User: The target is the DUF2442 domain-containing protein from Bacteria.
Target sequence: MIPKVIEIKPLEGYRLWLRFHDGTSGTVDLSAELWGPMFEPLKDKNLFAQATIDPELETVTWPNGADLAPEFLYQQTVQS
Starting design, an antibody Fv with VH and VL each numbered sequentially: VH: QVQLQQSRAELARPGASVKMSCKASGYLHEKVFFQWVKQRPGQALEWIGYIIILRGKTKNNQKFKDKATLTADKSSSTAYMQLSSLTSDDSAVYYCARMEYKYVYWGQGTTLTVSS VL: DIVLTQSPAILSVTPGDSVSLSCRASQSVSDSLHWYQQRSHESPRLLITYATDLASGIPSRFSGNGSGTDFTLNINSVETEDFGMYFCQQIMYLPLTFGGGTKLEIK

Folding the sequences together gives this model.
Amino acid sequence: MIPKVIEIKPLEGYRLWLRFHDGTSGTVDLSAELWGPMFEPLKDKNLFAQATIDPELETVTWPNGADLAPEFLYQQTVQS
Amino acid sequence: QVQLQQSRAELARPGASVKMSCKASGYLHEKVFFQWVKQRPGQALEWIGYIIILRGKTKNNQKFKDKATLTADKSSSTAYMQLSSLTSDDSAVYYCARMEYKYVYWGQGTTLTVSS
Amino acid sequence: DIVLTQSPAILSVTPGDSVSLSCRASQSVSDSLHWYQQRSHESPRLLITYATDLASGIPSRFSGNGSGTDFTLNINSVETEDFGMYFCQQIMYLPLTFGGGTKLEIK
């Protein structure tokens, strides 16, 4: 079963609070993920804070089209 | 060496469709994307959209949503762009560009001529 | 859509002159802006990434500065191979728009 992100709150310090379909929630730190052609622009905190949930992918996306695998976000959430 | 090979020039009639290719050499990873760009003679560059070949993920400029369809073949590391319902306004050079972290590699371009 | 306005549209110079090309964004794109050179009948070529980072293989007479909405490409002591078109592109917001270009031509 692929995890589904159902709620998101951008936080300071390149962090997101996330809640998943199964009630799991927590904070993920994405500072180490901000590299590459799509993710380097997210170092701009205003762009980072515009994270939303893509309704089709049911995961985090940004206005430049970047997204993250929901499995990655779930694993990071449970390990936090 | 990173190389992009675009398909040969196309000559088409109004109303037809054409499909262009952009074949990448070397290893692809999931953060690399390929943008497609239109340039009419003596004009600026227009962004059409991009594709991430390994994911099949596309984003299109809304201006081209009914004109250009982006697809990919993972096994051959090839991006494709199909242009439909051709008119003379579609006559241009079409570039693909491989977008990596701090590098951008451009293909040689594919010239499309649409004439009645 | 982010509009990138390049000025001047045409810049006529003599080899050896130093020049600055402007790219202005309709809203902040932070440092997510690339510069390209396109010589006549050639594909574009990357010059500068992320506003200031000189691309591999590009001569040091090229440099970029700016962030937010105002960006400048500098060419110190123009050489004959530098004539052609120059474009900026922002990669912060879809669609990933280009500027209209500046033509650098021999006076």
Every structure and every verdict on binding here is computed, and nothing has been measured. The first substitution is VL M92Y, in CDR-L3. What does M92 touch, and what happens when it becomes tyrosine?

Advisor: M92 makes nonpolar contact with the target's D44, in a loop, and L47, on a helix. Against the starting design, M92Y comes out far ahead in the prediction, so it joins the template. Y92 keeps both contacts and adds a hydrogen bond to D44. The likely reason is that tyrosine offers an aromatic ring for L47 and a polar hydroxyl near an acid, where methionine has only a greasy chain.

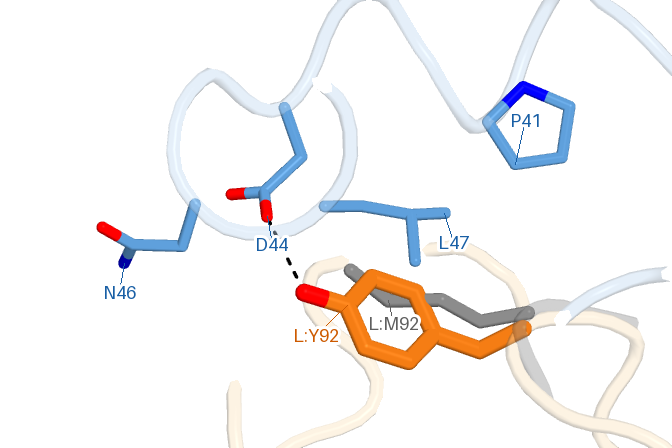
VL M92Y beside the target's P41, D44, N46 and L47, with the old side chain in gray, the new one in orange and the target in blue. These views use one predicted model apiece and draw its polar contacts as dashes; some don't hold up in repeat predictions, and the text doesn't count them.

User: The next design makes two substitutions, VH K57A in CDR-H2 and VL Y92K in CDR-L3. What are those residues doing in the template?

Advisor: VH K57 hydrogen-bonds to the backbone of the target's G65 and forms a salt bridge with D67, both in a loop. VL Y92 has the D44 and L47 contacts just described. Together the two substitutions are predicted to be strongly damaging, and the template stays as it is. The model gives no reliable placement for the altered complex, so there are no new contacts to interpret. Alanine cannot replace lysine's charge, but this design alone can't say how much of the drop belongs to either change.

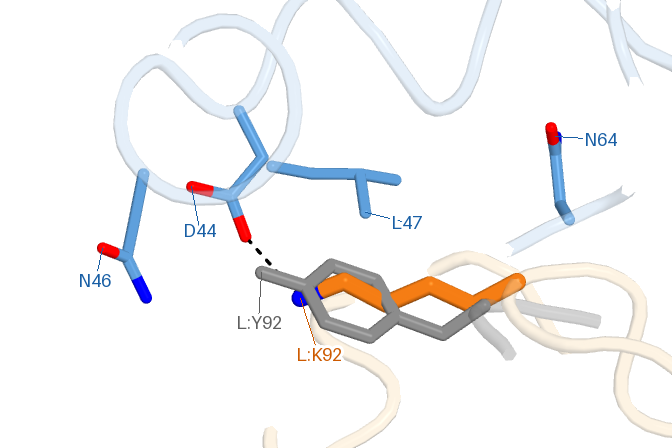
VL Y92K, one of the two substitutions in this design, beside the target's D44, N46, L47 and N64.

User: Now VH K57Y alone. Lysine's partners are still the target's G65 and D67. Does a large aromatic side chain serve there?

Advisor: Predicted binding is greatly reduced, and K57 stays. Y57 rests against the target's L57 instead, and both the hydrogen bond to G65's backbone and the salt bridge to D67 are gone. Tyrosine carries no positive charge to pair with D67, which probably accounts for much of the fall. A few new contacts elsewhere, such as VH K59 against G65, don't make up for it.

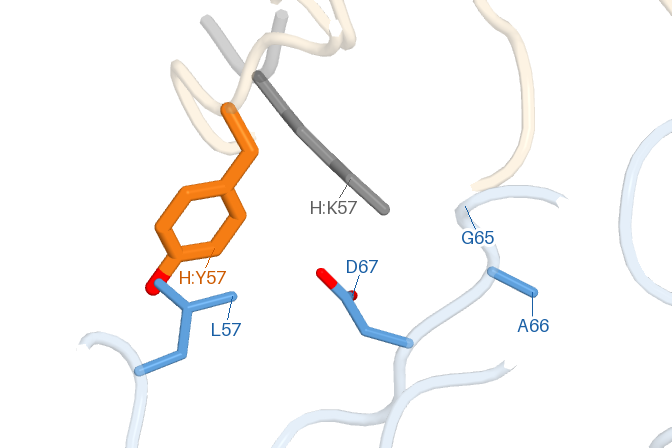
VH K57Y beside the target's L57, G65, A66 and D67.

User: Next is VL Y50H, in CDR-L2. What does Y50 contribute?

Advisor: It packs against E40, on a helix of the target. With histidine, predicted binding is essentially unchanged, so the template keeps tyrosine. H50 still lies against E40. Both side chains are flat rings with some polar character, which may be why the exchange matters so little.

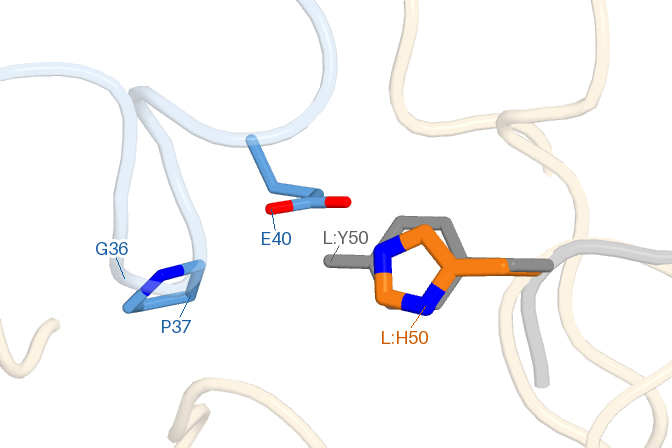
VL Y50H beside the target's G36, P37 and E40.

User: VL S30T, in CDR-L1, is a small change: one hydroxyl side chain for another. What does S30 touch?

Advisor: S30 packs against the target's D44 and hydrogen-bonds to it. The threonine design falls far behind in the prediction, and S30 is retained. T30 still touches D44, but the hydrogen bond is absent. Threonine's extra methyl group may make the spot too crowded for it. That is a tentative reading, since losing one hydrogen bond seems a small cause for so large a drop.

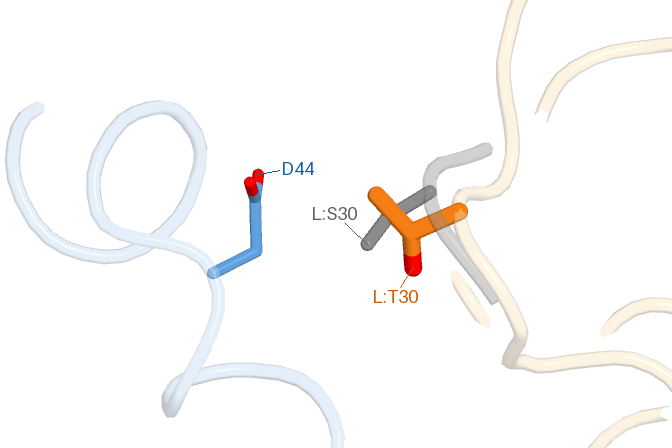
VL S30T beside the target's D44.

User: Then VH E100K, in CDR-H3, which reverses a charge. Is E100 in contact with the target?

Advisor: Only marginally: it grazes P37, in a loop. Even so, the substitution is predicted to be severely damaging, and the template is not altered. K100 grazes P37 just as E100 does, while the neighboring VH Y101 no longer packs against the target's E40. The direct contacts don't explain the size of the effect. The reversed charge may disturb the loop around it, but that is only a possibility.

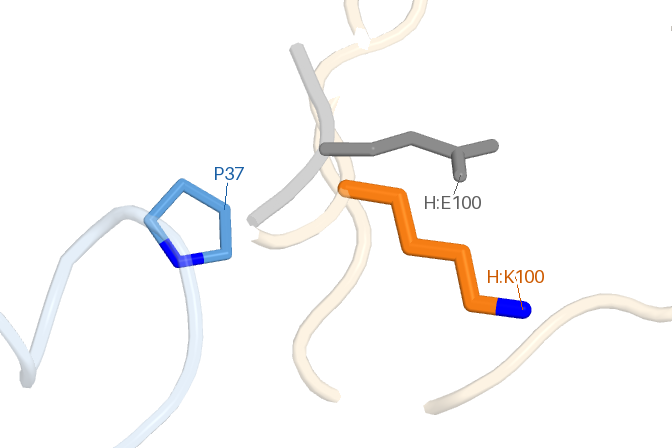
VH E100K beside the target's P37.

User: VH F33I, in CDR-H1, trades an aromatic residue for a branched aliphatic one. What is F33 resting on?

Advisor: The target's P37 and M38, neighbors in the same loop. The swap is predicted to be tolerated, with no real difference from the template, which keeps F33. I33 covers the same two residues. Since both side chains are nonpolar, the position seems to need a hydrophobic surface more than an aromatic ring.

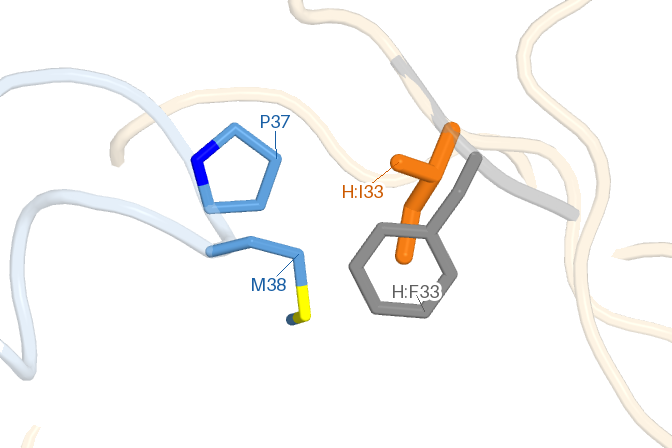
VH F33I beside the target's P37 and M38.

User: And VH Y50D, in CDR-H2?

Advisor: In the template, VH Y50 packs on the target's M38 and hydrogen-bonds to the backbone of G65. The aspartate design comes out behind in the prediction, so Y50 remains. D50 has no lasting contact with the target. Aspartate is short and charged, a poor substitute for a ring lying against methionine, and contacts picked up by other residues don't restore the loss.

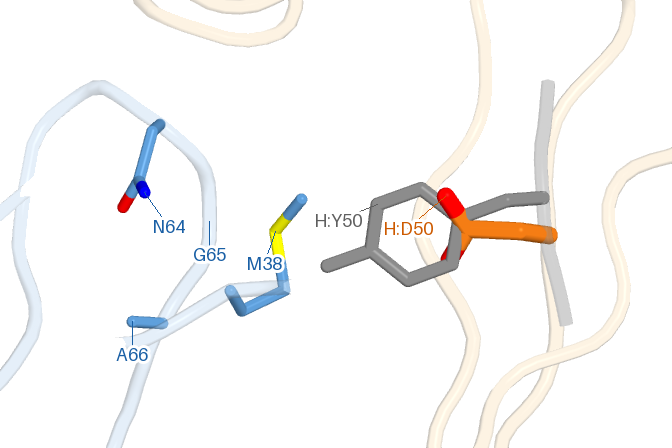
VH Y50D beside the target's M38, N64, G65 and A66.

User: Back to VH position 100, this time with E100F. The glutamate only grazes the target's P37, so does a big hydrophobic side chain find more to hold?

Advisor: It does find more, yet predicted binding drops sharply and E100 stays. F100 packs against the target's W35. Meanwhile VH Y101 gives up its contacts with G36 and E40, and VL S30 loses its hydrogen bond to D44. A likely reading is that the bulky ring displaces its neighbor, so that one new contact costs several established ones.

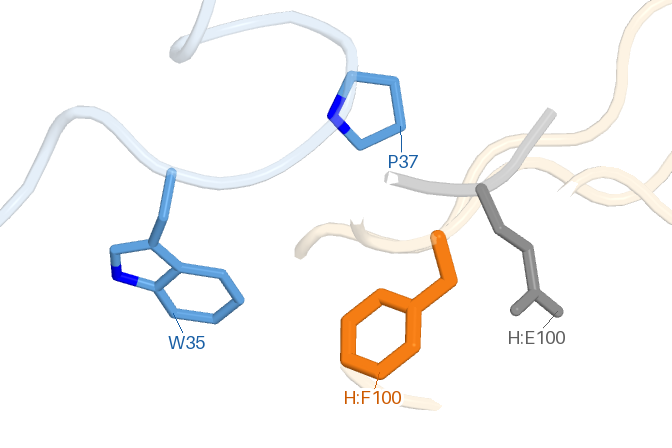
VH E100F beside the target's W35 and P37.

User: VL Y93K, in CDR-L3, comes next. What does Y93 hold?

Advisor: It packs on the target's L47, Q50 and P63, and hydrogen-bonds to Q50. With lysine, predicted binding is about the same, and the template keeps Y93. K93 touches only P63, and the hydrogen bond between VL S30 and D44 disappears as well. The contact list therefore looks poorer than the verdict. One possible offset is lysine's positive charge, which may suit a target surface with several acids.

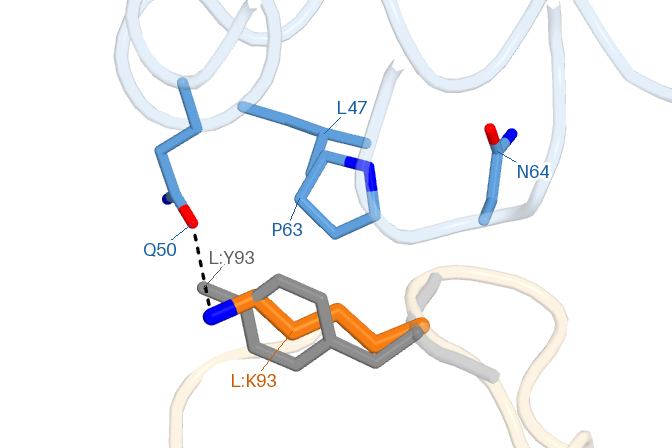
VL Y93K beside the target's L47, Q50, P63 and N64.

User: The following design pairs VL D31N, in CDR-L1, with VL Y93R. What does D31 do?

Advisor: D31 has no steady contact with the target, while Y93 has the L47, Q50 and P63 contacts already listed. The pair is predicted to be advantageous, and both substitutions enter the template. N31 still makes no steady contact. R93 packs on P63 and hydrogen-bonds to Q50, a bond that K93 lacks. Both changes make the binder less negative, which may help near the target's acids, but no design separates them, so neither can be given the credit.

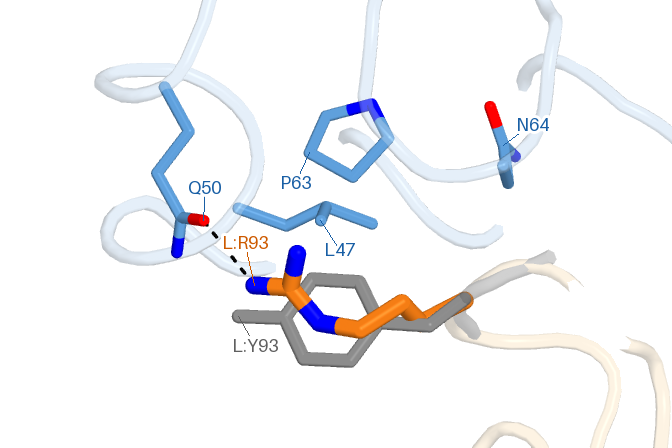
VL Y93R, one of the two substitutions in this design, beside the target's L47, Q50, P63 and N64.

User: On that updated template, VH Y101W in CDR-H3 replaces one aromatic residue with a larger one. What is Y101 touching?

Advisor: The target's W35, G36 and E40, with a hydrogen bond to E40. The tryptophan design comes out ahead, so W101 becomes part of the template. It packs on W35 and G36 and keeps the hydrogen bond to E40, though it no longer packs against that residue. Tryptophan's broader aromatic surface probably suits W35, and its ring can still form a hydrogen bond.

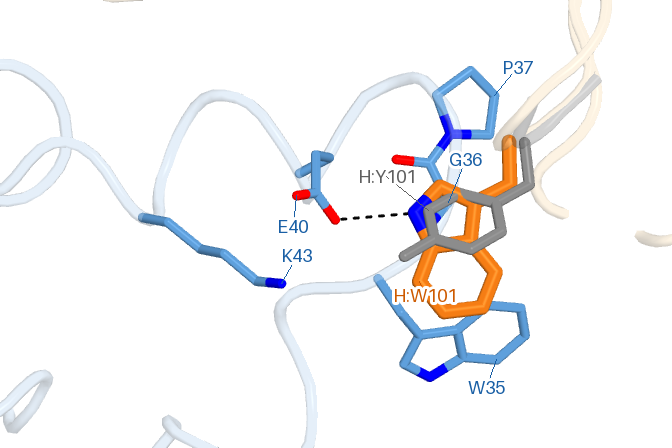
VH Y101W beside the target's W35, G36, P37, E40 and K43.

User: Next, two substitutions at once: VH E100N in CDR-H3 and VL I91L in CDR-L3. E100 still grazes P37. And I91?

Advisor: I91 packs on the target's P41, at a helix. Predicted binding is reduced, and the template keeps both original residues. N100 grazes P37 as before, while L91 has only slight contact with P41 and N64. Leucine is as greasy as isoleucine but shaped differently, which may loosen the fit on P41. The share of each substitution remains unknown.

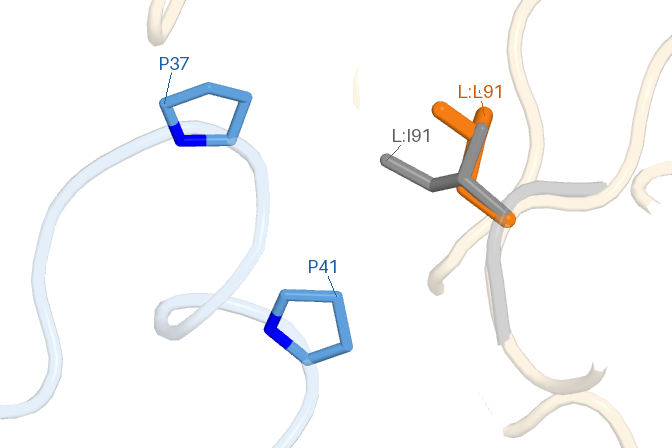
VL I91L, one of the two substitutions in this design, beside the target's P37 and P41.

User: VH K31V, in CDR-H1, removes a charge. What does K31 supply?

Advisor: Hydrogen bonds to the backbone of the target's E33 and W35, plus packing on W35. The valine design ranks behind the template in the prediction, and K31 is kept. V31 packs on W35 and P37 but makes no hydrogen bonds. Valine has no polar group to offer, so added nonpolar contact probably doesn't cover that loss.

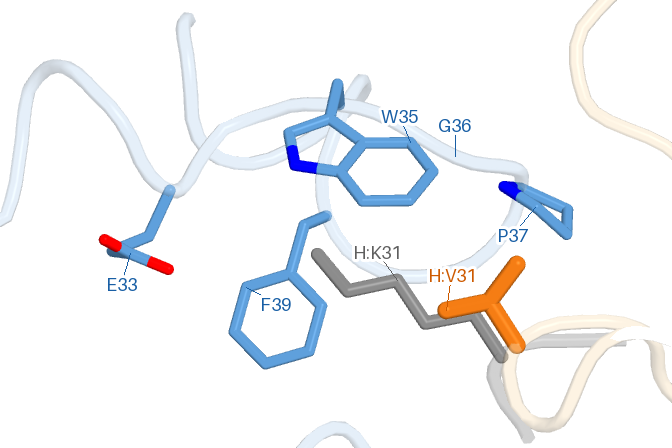
VH K31V beside the target's E33, W35, G36, P37 and F39.

User: And VL S32F, in CDR-L1, where S32 packs on the target's P41?

Advisor: It is predicted to be highly damaging, so S32 stays. F32 reaches both E40 and P41, but VH W101 loses its packing on W35 and VL I91 its packing on P41. The large ring probably crowds a spot that a small serine fits.

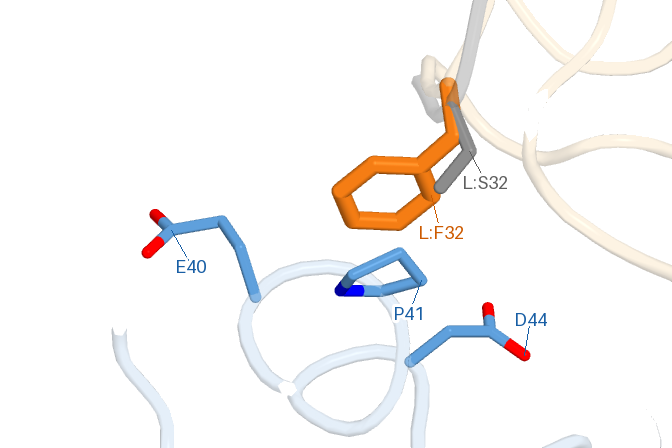
VL S32F beside the target's E40, P41 and D44.

User: Which design does that leave as the overall best?

Advisor: The template with VL M92Y, VL D31N, VL Y93R and VH Y101W, which is predicted to bind far better than the starting design.
Final design: VH: QVQLQQSRAELARPGASVKMSCKASGYLHEKVFFQWVKQRPGQALEWIGYIIILRGKTKNNQKFKDKATLTADKSSSTAYMQLSSLTSDDSAVYYCARMEWKYVYWGQGTTLTVSS VL: DIVLTQSPAILSVTPGDSVSLSCRASQSVSNSLHWYQQRSHESPRLLITYATDLASGIPSRFSGNGSGTDFTLNINSVETEDFGMYFCQQIYRLPLTFGGGTKLEIK

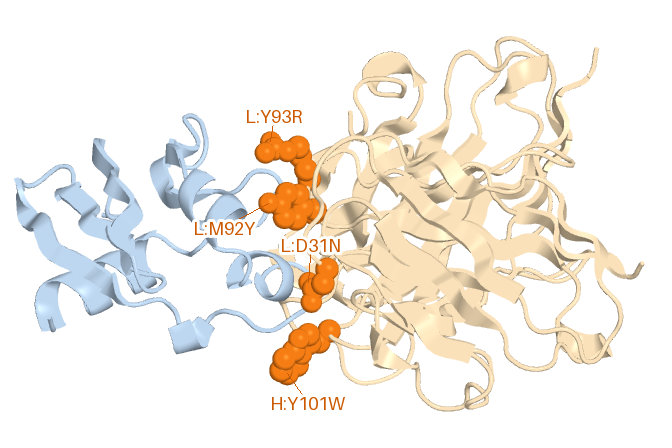
The whole final complex, with the target in pale blue, the binder in pale orange and the side chains that differ from the start as orange spheres.

User: So what does this target want from a binder?

Advisor: The predictions favor three groups of contacts.

Around the target's W35 to M38 loop, they favor a broad aromatic residue at VH 101, with tryptophan ahead of tyrosine, and a hydrophobic one at VH 33, where phenylalanine and isoleucine do equally well. Lysine at VH 31 adds hydrogen bonds to the backbone that valine cannot make. Tyrosine suits VH 50, which reaches M38, and aspartate does not.

By the target's G65 and D67, they favor lysine at VH 57, since tyrosine there costs both contacts. VH R55 also forms a salt bridge with D67, though no substitution tests it.

On the VL side, tyrosine at 92 serves D44 and L47 better than methionine. Serine is favored at 30 and 32, where even modest or aromatic additions are predicted to hurt. Position 50 accepts tyrosine or histidine against E40. Position 93 tolerates lysine, and arginine does well there, though only tested alongside D31N.

What to avoid is bulk that pushes neighbors away, and the loss of positive charge facing D67. VH E100 is best left alone: lysine and phenylalanine both fare much worse, and asparagine does worse in a design that also changes VL I91. Its own slight contact with the target doesn't explain why.